# Side-chain changes in an antibody Fv modelled against the Kutzneria subtilisin inhibitor

Target, subtilisin inhibitor from Kutzneria (possibly a single domain): MVGRPAGAVQLAVGQSFTEYVQLTAVTGTGDREQKRARSLWCDPVGGDHPHGEAACRDIAFANGDFARLPGDSRKGVCGAGSELYDPVTVSATGVWERVTVDYQQTFENQCKLRVRTGLVFDL

Starting Fv, with heavy (HC) and light (LC) chains each numbered sequentially: VH: QVQLQQPGAELVKPGASVKLSCKASGYTSAFQPMNWVKQRPGQGLEWIGNILFFGGFTNYNERFKSKATLTVDTSSSTAYMQLSSLTSDDSAVYYCARIGKPYYPMAYWGQGTLVTVSA VL: EIVMTQAAPSVPVTPGESVSISCRSSKSLDDDDGNNYLYWFLQRPGQSPQLLIYRTSNRASGVPDRFSGSGSGTAFTLRISRVEAEDVGVYYCLQNVGTQSTFGAGTKLELK

Predicted structure:
């Protein structure tokens, strides 16, 4: 992925972050659509992400490229739903090390999402 | 500009340990991994592992997992690699390096530390 | 574990001519977007390695446009057009997929 230059993100008076993303996960359709959204910033870890430190670690090792997140291939990470078609669409928007982040991907189910993205989209 | 400062040489005895340093100056990021690379005389480059200043998280090449230990000191912007149970096979130049980023295509390498293991 | 193979340990070349250096991976380096984190480095005699190409085809800052990279999947190529004396050294490919990095064994470019 080739990103555009971006500046720091200003979140509060006197604060500026170069590692900030808004993360979303959308499941369901129509009137059953559910959306979860979290803010995450790093150094220090902040926002309302339930797994902030692990997410920051994984994004850093992926060099800010959400398509290359390390994921989680451990045995048992997927439970009984691993074959179901129950799509989830995730997105990340923001900035990482002065590069604009603009990522969206649909996964067949939560298991595929977890294997490919680890805890980053466990919102 | 980023500079990575490494001592030029270390002379050590077989069986001992050595702790190599890599001091970063200029712009530094806790989220850009510091990589360590081995090069024996006349040989190619071997990736040893990397470490984030953020949290001290590491990844190791399996071949070096029992040989090398990576740490960081964030207050001094210094990364360290300890090599244990030294043998003549450990005689090499050891580099620290930042490998380029999508928008910052410059990589920064230290000049390397020559480790010589001899009696 | 991804093994990186540079089949030619050395390549002789006449100044002014073009050369290609190959690198193959034991597994595909492509991501979902068709991008891959394949890098090329040059180590000139007595120097630290320097970055030439990042993400397969992007030249690092200050690298002449006679250097170009290409490839996808498991096969990657560094091309040097109009080779000059300063291009002598060892060329290494590097993959950085997931949390691991692996260098190829290197290809030495020799003049004459």
């Amino acid at each position: 992925m080739v990103g555009r230059p971006a500046g720091a993100v200003q979140l509060a008076v006197g604060q500026s972050f170069t590692e900030y993303v808004q993360l979303t996960a959308v499941t369901g359709t129509g009137d059953r659509e559910q959306k979860r959204a979290r803010s995450l910033w790093c150094d220090p870890v902040g926002g309302d992400h339930p797994h902030g430190e692990a997410a920051c670690r994984d994004i850093a090792f992926a060099n800010g490229d959400f398509a290359r997140l390390p994921g989680d291939s451990r045995k048992g990470v997927c439970g009984a739903g691993s074959e179901l078609y129950d799509p989830v669409t995730v997105s990340a928007t923001g900035v990482w090390e002065r590069v604009t982040v603009d990522y969206q991907q649909t996964f067949e189910n939560q298991c595929k999402l977890r294997v490919r993205t680890g805890l980053v989209f466990d919102l | 500009q980023v500079q990575l400062q490494q001592p030029g040489a270390e002379l050590v005895k077989p069986g001992a340990s050595v702790k190599l340093s890599c001091k970063a100056s200029g712009y530094t990021s806790a989220f850009q991994p510091m990589n360590w690379v081995k090069q024996r005389p006349g040989q190619g480059l071997e990736w040893i592992g990397n470490i984030l200043f953020f949290g001290g998280f590491t990844n190791y090449n399996e071949r070096f997992k029992s040989k090398a230990t990576l740490t960081v000191d964030t207050s001094s912007s210094t990364a360290y690699m300890q090599l244990s149970s030294l043998t003549s096979d450990d005689s090499a130049v050891y580099y620290c390096a930042r490998i380029g980023k999508p928008y910052y295509p410059m990589a920064y390498w230290g000049q390397g530390t020559l480790v010589t293991v001899s009696a | 574990e991804i093994v990186m193979t540079q089949a030619a340990p050395s390549v002789p070349v006449t100044p002014g001519e073009s050369v290609s250096i190959s690198c193959r991976s034991s597994k595909s380096l492509d991501d979902d977007d068709g991008n891959n984190y394949l890098y090329w480095f040059l180590q000139r005699p007595g120097q630290s390695p320097q970055l030439l190409i990042y993400r397969t085809s992007n030249r690092a800052s200050g690298v002449p446009d006679r250097f170009s990279g290409s490839g996808s999947g498991t096969a990657f190529t560094l091309r040097i057009s109009r080779v000059e004396a300063e291009d002598v050294g060892v060329y290494y490919c590097l993959q950085n997929v997931g949390t691991q990095s692996t260098f190829g064994a290197g290809t030495k470019l020799e003049l004459k």

All structures and binding outcomes here come from computation, not experiment.

## Round 1: HC leucine 52 to isoleucine and HC lysine 101 to methionine

HC Leu52, in CDR-H2, rests against target Arg57, Ala60 and Phe61, while HC Lys101, in CDR-H3, hydrogen-bonds to target Asn63. The prediction for the pair is strongly unfavorable, and the starting design remains the baseline. No reliable binding pose emerges. Isoleucine's earlier branch may fit poorly and methionine lacks lysine's hydrogen-bond donor, but their effects cannot be separated.

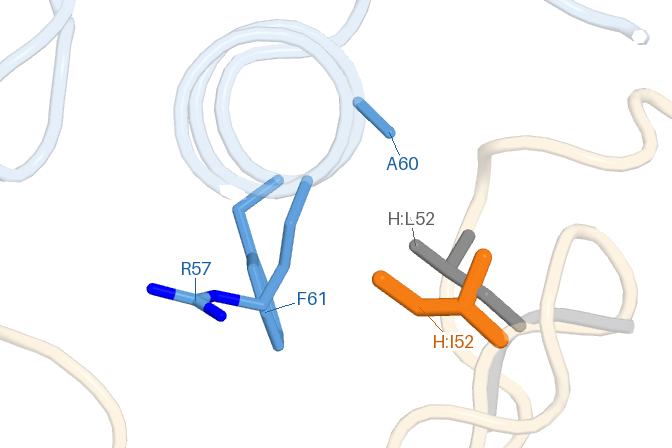
HC leucine 52 (gray) to isoleucine (orange), with target Arg57, Ala60 and Phe61 in blue. These views use one predicted model apiece and draw its polar contacts as dashes; the description keeps to bonds found in a majority of the models.

## Round 2: HC phenylalanine 57 to glutamine

HC Phe57, in CDR-H2, lies against Glu53, Arg57 and Phe61 on a target helix. The glutamine variant is predicted to bind far less tightly than the baseline and is dropped. Its placement is uncertain, probably because a flexible amide cannot replace the ring's broad nonpolar face.

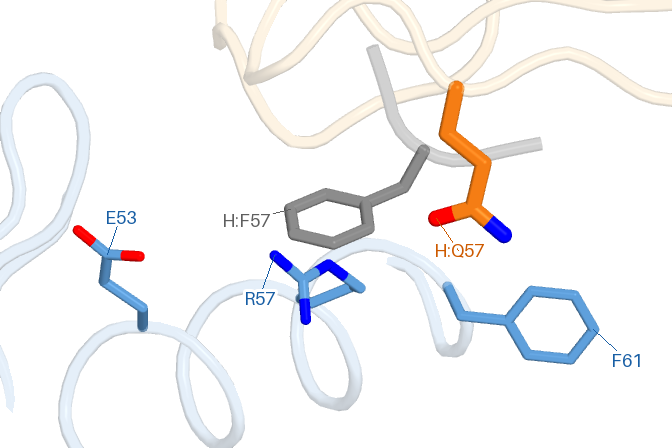
HC phenylalanine 57 to glutamine, beside target Glu53, Arg57 and Phe61.

## Round 3: HC tyrosine 103 to glutamate

HC Tyr103, in CDR-H3, touches target Val99. Glutamate here tightens the predicted grip, and the variant becomes the baseline. HC Glu103 has no consistent target contact, although LC Asn96 gains a backbone hydrogen bond to target Arg68. The benefit may be indirect, since the local contacts do not explain it.

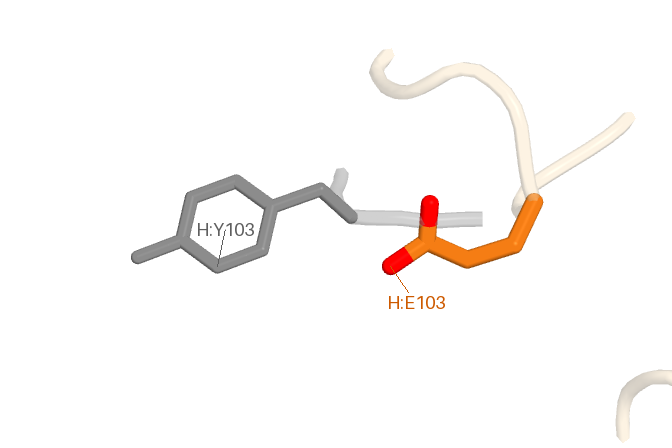
HC tyrosine 103 to glutamate, with the old binder overlaid on the new pose and no target residue near enough to draw.

## Round 4: HC phenylalanine 54 to glutamate and LC aspartate 32 to serine

HC Phe54 covers target Val45, Glu53, Cys56 and Arg57, and LC Asp32, in CDR-L1, forms a salt bridge with target Arg116. This variant is predicted to bind far less tightly, so neither change is kept. The complex cannot be modelled with confidence. Glutamate would bring negative charge to a partly nonpolar patch near target Glu53, and serine cannot form a salt bridge; either could be responsible.

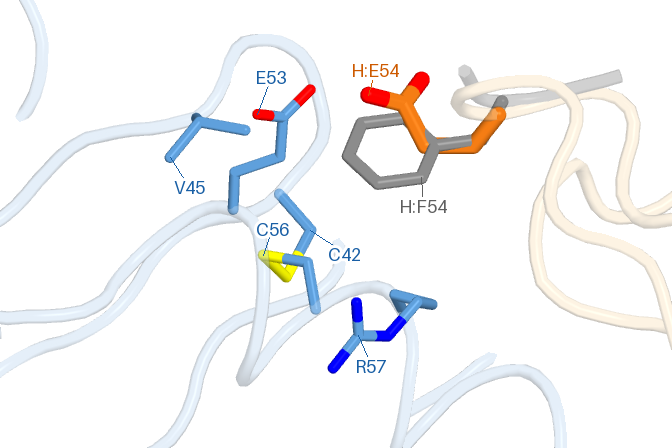
HC phenylalanine 54 to glutamate, overlaid on the earlier pose with target Val45, Glu53, Cys56 and Arg57.

## Round 5: HC asparagine 59 to isoleucine

HC Asn59, in CDR-H2, borders target Phe61. The takeaway for isoleucine is that predicted binding deteriorates sharply, and the baseline stands. No dependable pose is found. A nonpolar residue might seem suited to an aromatic neighbor, but branching close to the backbone may crowd this site.

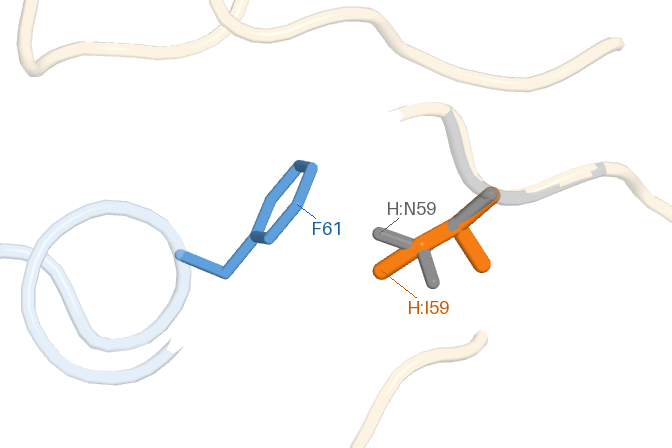
HC asparagine 59 to isoleucine, overlaid on the earlier pose with target Phe61.

## Round 6: HC proline 33 to methionine

HC Pro33, in CDR-H1, also meets target Phe61. When methionine is evaluated, the computed call is unfavorable, and proline stays. The variant's position on the target is unresolved. Proline is compact and restrains the backbone, and a long, flexible side chain probably sacrifices both advantages.

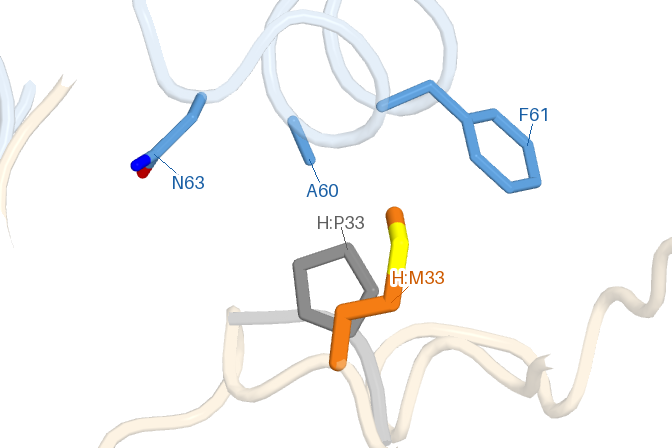
HC proline 33 to methionine, near target Ala60, Phe61 and Asn63.

## Round 7: HC proline 33 to phenylalanine

Phenylalanine now replaces the same proline beside target Phe61. This variant is expected to bind much less tightly than the baseline and is set aside. Again there is no trustworthy pose. The larger loss with the bulkier, stiffer side chain suggests that space here is limited.

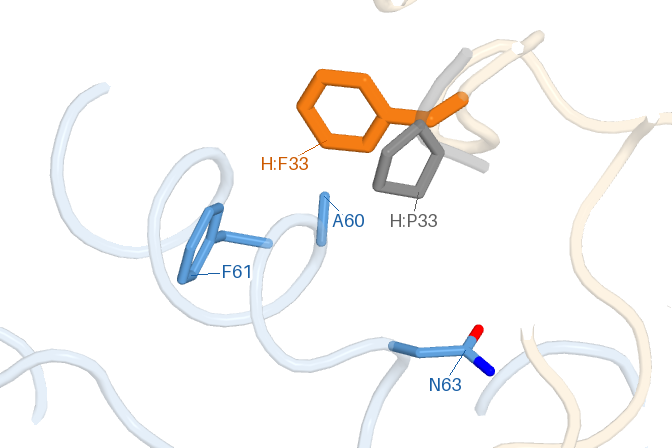
HC proline 33 to phenylalanine, near target Ala60, Phe61 and Asn63.

## Round 8: HC phenylalanine 31 to leucine and LC valine 97 to glutamine

HC Phe31, in CDR-H1, nestles among target Glu19, Cys42, Asp43, Ala60 and Trp96, whereas LC Val97, in CDR-L3, has no stable target contact. The modelled grip tightens, and both changes enter the baseline. HC Leu31 keeps the same neighbors, and LC Gln97 makes no lasting contact. Leucine may fit the pocket more comfortably, but this round cannot assign the credit.

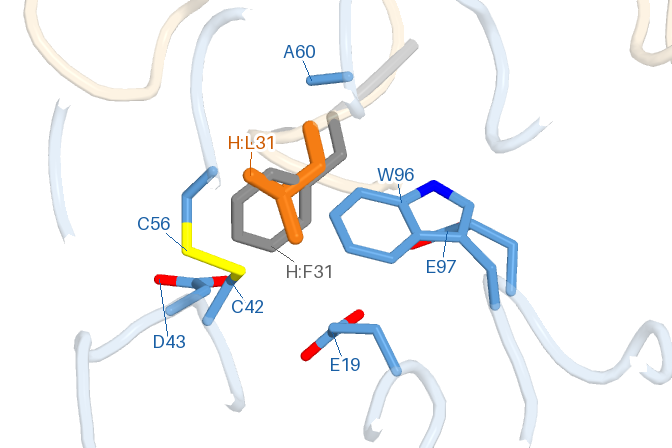
HC phenylalanine 31 to leucine, among target Glu19, Cys42, Asp43, Ala60 and Trp96.

## Round 9: HC phenylalanine 57 to arginine

Arginine replaces the HC ring that lies across target Glu53, Arg57 and Phe61. Taken alone, this change is predicted to weaken binding greatly, and it is discarded. No clear binding mode remains. Arginine could in principle pair with target Glu53, but it also approaches target Arg57 and, like glutamine, probably gives up valuable aromatic packing.

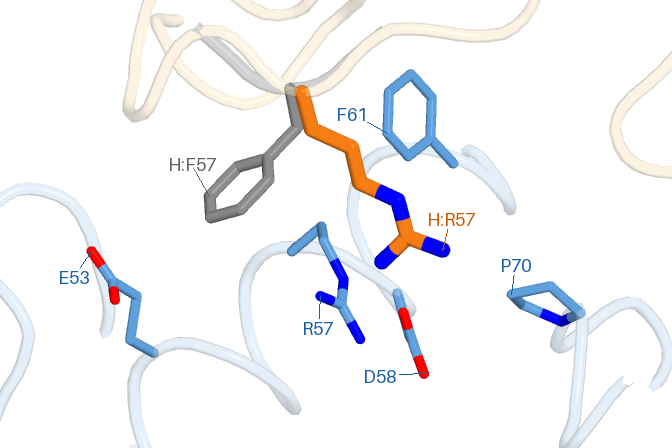
HC phenylalanine 57 to arginine, overlaid on the earlier pose with target Glu53, Arg57, Asp58 and Phe61.

## Round 10: HC asparagine 50 to isoleucine

HC Asn50, in CDR-H2, contacts target Phe61 in the baseline. With isoleucine, predicted binding deteriorates severely, so asparagine is retained. The variant cannot be placed reliably. As at HC position 59, a branched nonpolar residue may fit the rim around target Phe61 less well than a small amide.

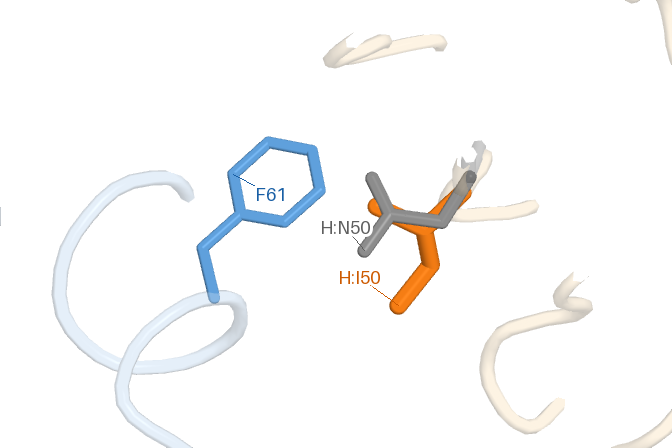
HC asparagine 50 to isoleucine, overlaid on the earlier pose with target Phe61.

## Round 11: HC leucine 52 to tryptophan

Tryptophan is evaluated in place of HC Leu52, which sits against target Arg57, Ala60 and Phe61. The computed call is strongly unfavorable, and the baseline is unchanged. No convincing pose results. The indole is probably too large, and together with round 1 this suggests that shape matters here beyond hydrophobicity.

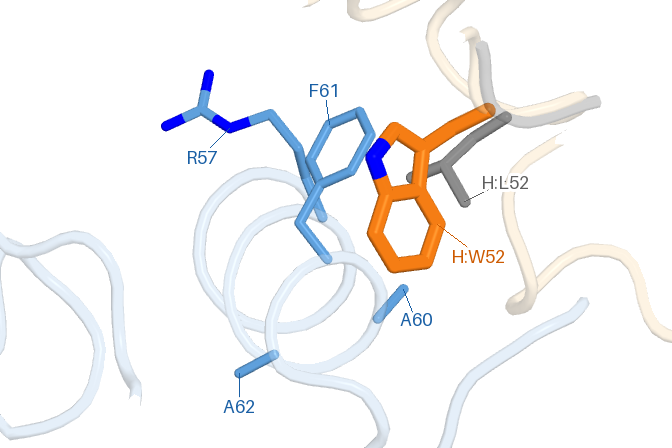
HC leucine 52 to tryptophan, overlaid on the earlier pose with target Arg57, Ala60 and Phe61.

## Round 12: HC asparagine 59 to methionine and HC lysine 101 to arginine

HC Asn59 touches target Phe61, while HC Lys101 no longer holds a persistent contact in the baseline. The variant is expected to bind less tightly and is not carried forward. HC Met59 still meets target Phe61, and HC Arg101 reaches target Asn63. These contacts do not account for the decline, and neither change can be singled out.

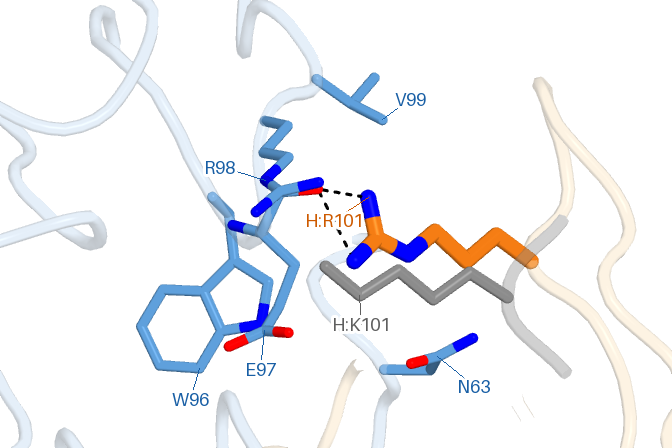
HC lysine 101 to arginine, near target Asn63, Trp96, Glu97, Arg98 and Val99.

## Round 13: HC lysine 101 to histidine

Histidine alone replaces HC Lys101, which lacks a regular partner on the target. The predicted grip tightens, giving a new baseline. HC His101 hydrogen-bonds to the backbone of target Asn63 and packs against that residue and target Val99. Its compact ring may combine polar and nonpolar contact better than a long, flexible chain.

The light chain also adjusts. LC Gln97 gains a backbone hydrogen bond to target Arg68 as LC Asn96 loses its own, and LC Asp33 meets target Ala67 while approaching the like-charged target Asp65.

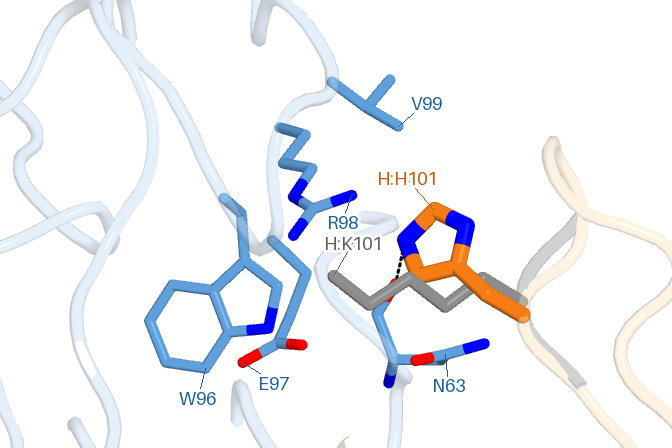
HC lysine 101 to histidine, near target Asn63, Trp96, Glu97, Arg98 and Val99.

## Round 14: HC leucine 31 to phenylalanine and HC glutamate 103 to tyrosine

These changes restore the starting residues. HC Leu31 occupies the pocket by target Trp96, and HC Glu103 now touches target Val99. The variant is predicted to bind less tightly, and the baseline is kept. HC Phe31 retains the pocket contacts, and HC Tyr103 touches target Val2 and Val99. However, HC His101 loses its hydrogen bond and its contact with target Val99, and HC Phe54 parts from target Glu53, suggesting that the larger residues together shift the fit.

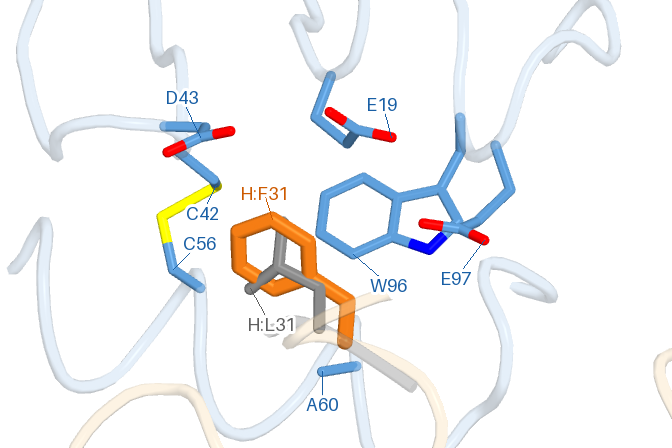
HC leucine 31 to phenylalanine, among target Glu19, Cys42, Asp43, Ala60 and Trp96.

## Round 15: HC phenylalanine 57 to aspartate and LC threonine 99 to aspartate

HC Phe57 spans target Glu53, Arg57 and Phe61, and LC Thr99, in CDR-L3, touches target Phe61 and Pro70. Predicted binding deteriorates steeply, and both changes are dropped. No credible pose is obtained. Both would put charge against nonpolar surface; losing the ring could suffice, given rounds 2 and 9, but the contributions are not separated.

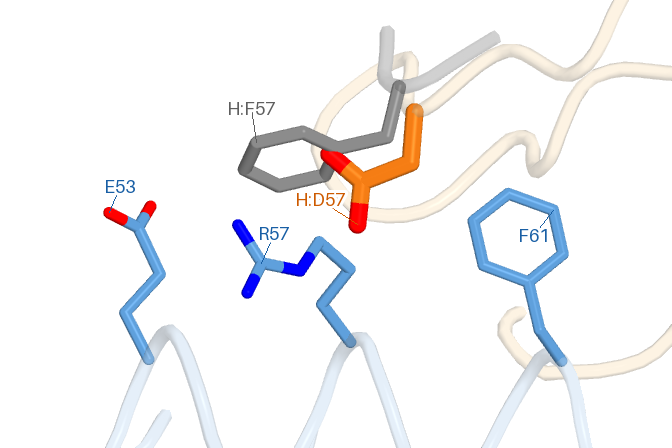
HC phenylalanine 57 to aspartate, overlaid on the earlier pose with target Glu53, Arg57 and Phe61.

## Round 16: HC leucine 31 to phenylalanine

Phenylalanine is evaluated by itself in place of HC Leu31, among target Glu19, Cys42, Asp43, Ala60 and Trp96. The computed call is strongly unfavorable, so leucine stays. The pocket contacts persist, but LC Gln97 loses its backbone hydrogen bond to target Arg68, and LC Asp33 moves away from target Asp65. The ring may seat the whole Fv differently. This comparison isolates a preference for leucine, and because the loss exceeds that in round 14, tyrosine at HC position 103 need not be harmful in every setting.

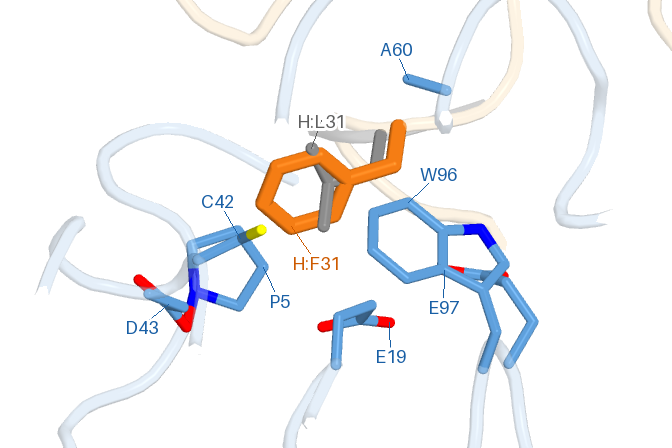
HC leucine 31 to phenylalanine, with target Pro5, Glu19, Cys42, Asp43, Ala60 and Trp96.

## Round 17: HC serine 29 to glycine

HC Ser29, in CDR-H1, hydrogen-bonds to target Glu97. The glycine variant is predicted to bind far less tightly and is not retained. That bond disappears, LC Asn96 replaces LC Gln97 in bonding to target Arg68, and LC Asp31 and Asp33 withdraw from target Asp65. Losing the hydroxyl and loosening the loop probably outweigh any relief of charge repulsion.

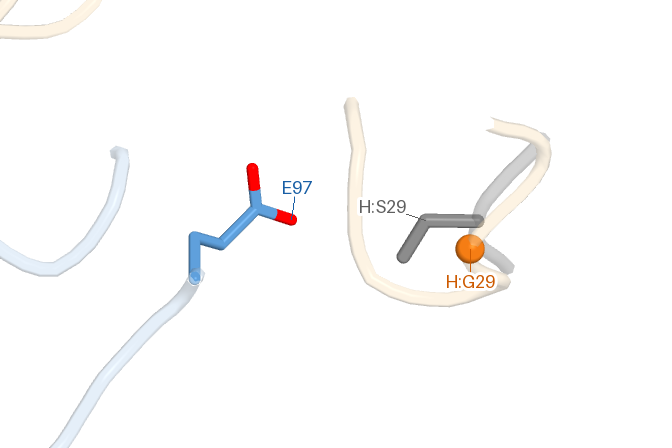
HC serine 29 to glycine, beside target Glu97.

## The resulting design

The best design is that of round 13, carrying HC Leu31, His101 and Glu103 and LC Gln97. It is predicted to bind far better than the starting Fv, with a confidently modelled interface.

Final sequence: VH: QVQLQQPGAELVKPGASVKLSCKASGYTSALQPMNWVKQRPGQGLEWIGNILFFGGFTNYNERFKSKATLTVDTSSSTAYMQLSSLTSDDSAVYYCARIGHPEYPMAYWGQGTLVTVSA VL: EIVMTQAAPSVPVTPGESVSISCRSSKSLDDDDGNNYLYWFLQRPGQSPQLLIYRTSNRASGVPDRFSGSGSGTAFTLRISRVEAEDVGVYYCLQNQGTQSTFGAGTKLELK

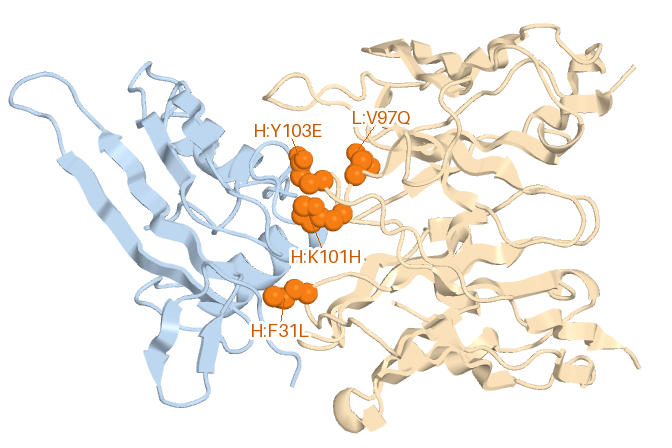
The final complex, with the target pale blue, the binder pale orange and side chains that differ from the start as orange spheres.

## What the predictions favor against this target

The target helix from Glu53 to Phe61 appears to carry the interface. The predictions favor aromatic HC Phe54 and Phe57 and aliphatic HC Leu52 against it, with compact HC Pro33, Asn50 and Asn59 around target Phe61. The pocket by target Trp96 prefers leucine to phenylalanine at HC position 31.

At the edges, they favor a hydrogen-bond donor at HC position 29 for target Glu97, and histidine at HC position 101 for target Asn63 and Val99. Glutamate at HC position 103 helps when introduced, for unclear reasons. In the light chain, Asp32 pairs with target Arg116, Tyr37 hydrogen-bonds to target Asp65, and Asn96 and Gln97 make backbone hydrogen bonds to target Arg68, although none of these is tested alone.

The predictions argue against polar or charged replacements for the CDR-H2 rings, extra bulk or branching around target Phe61, and glycine at HC position 29.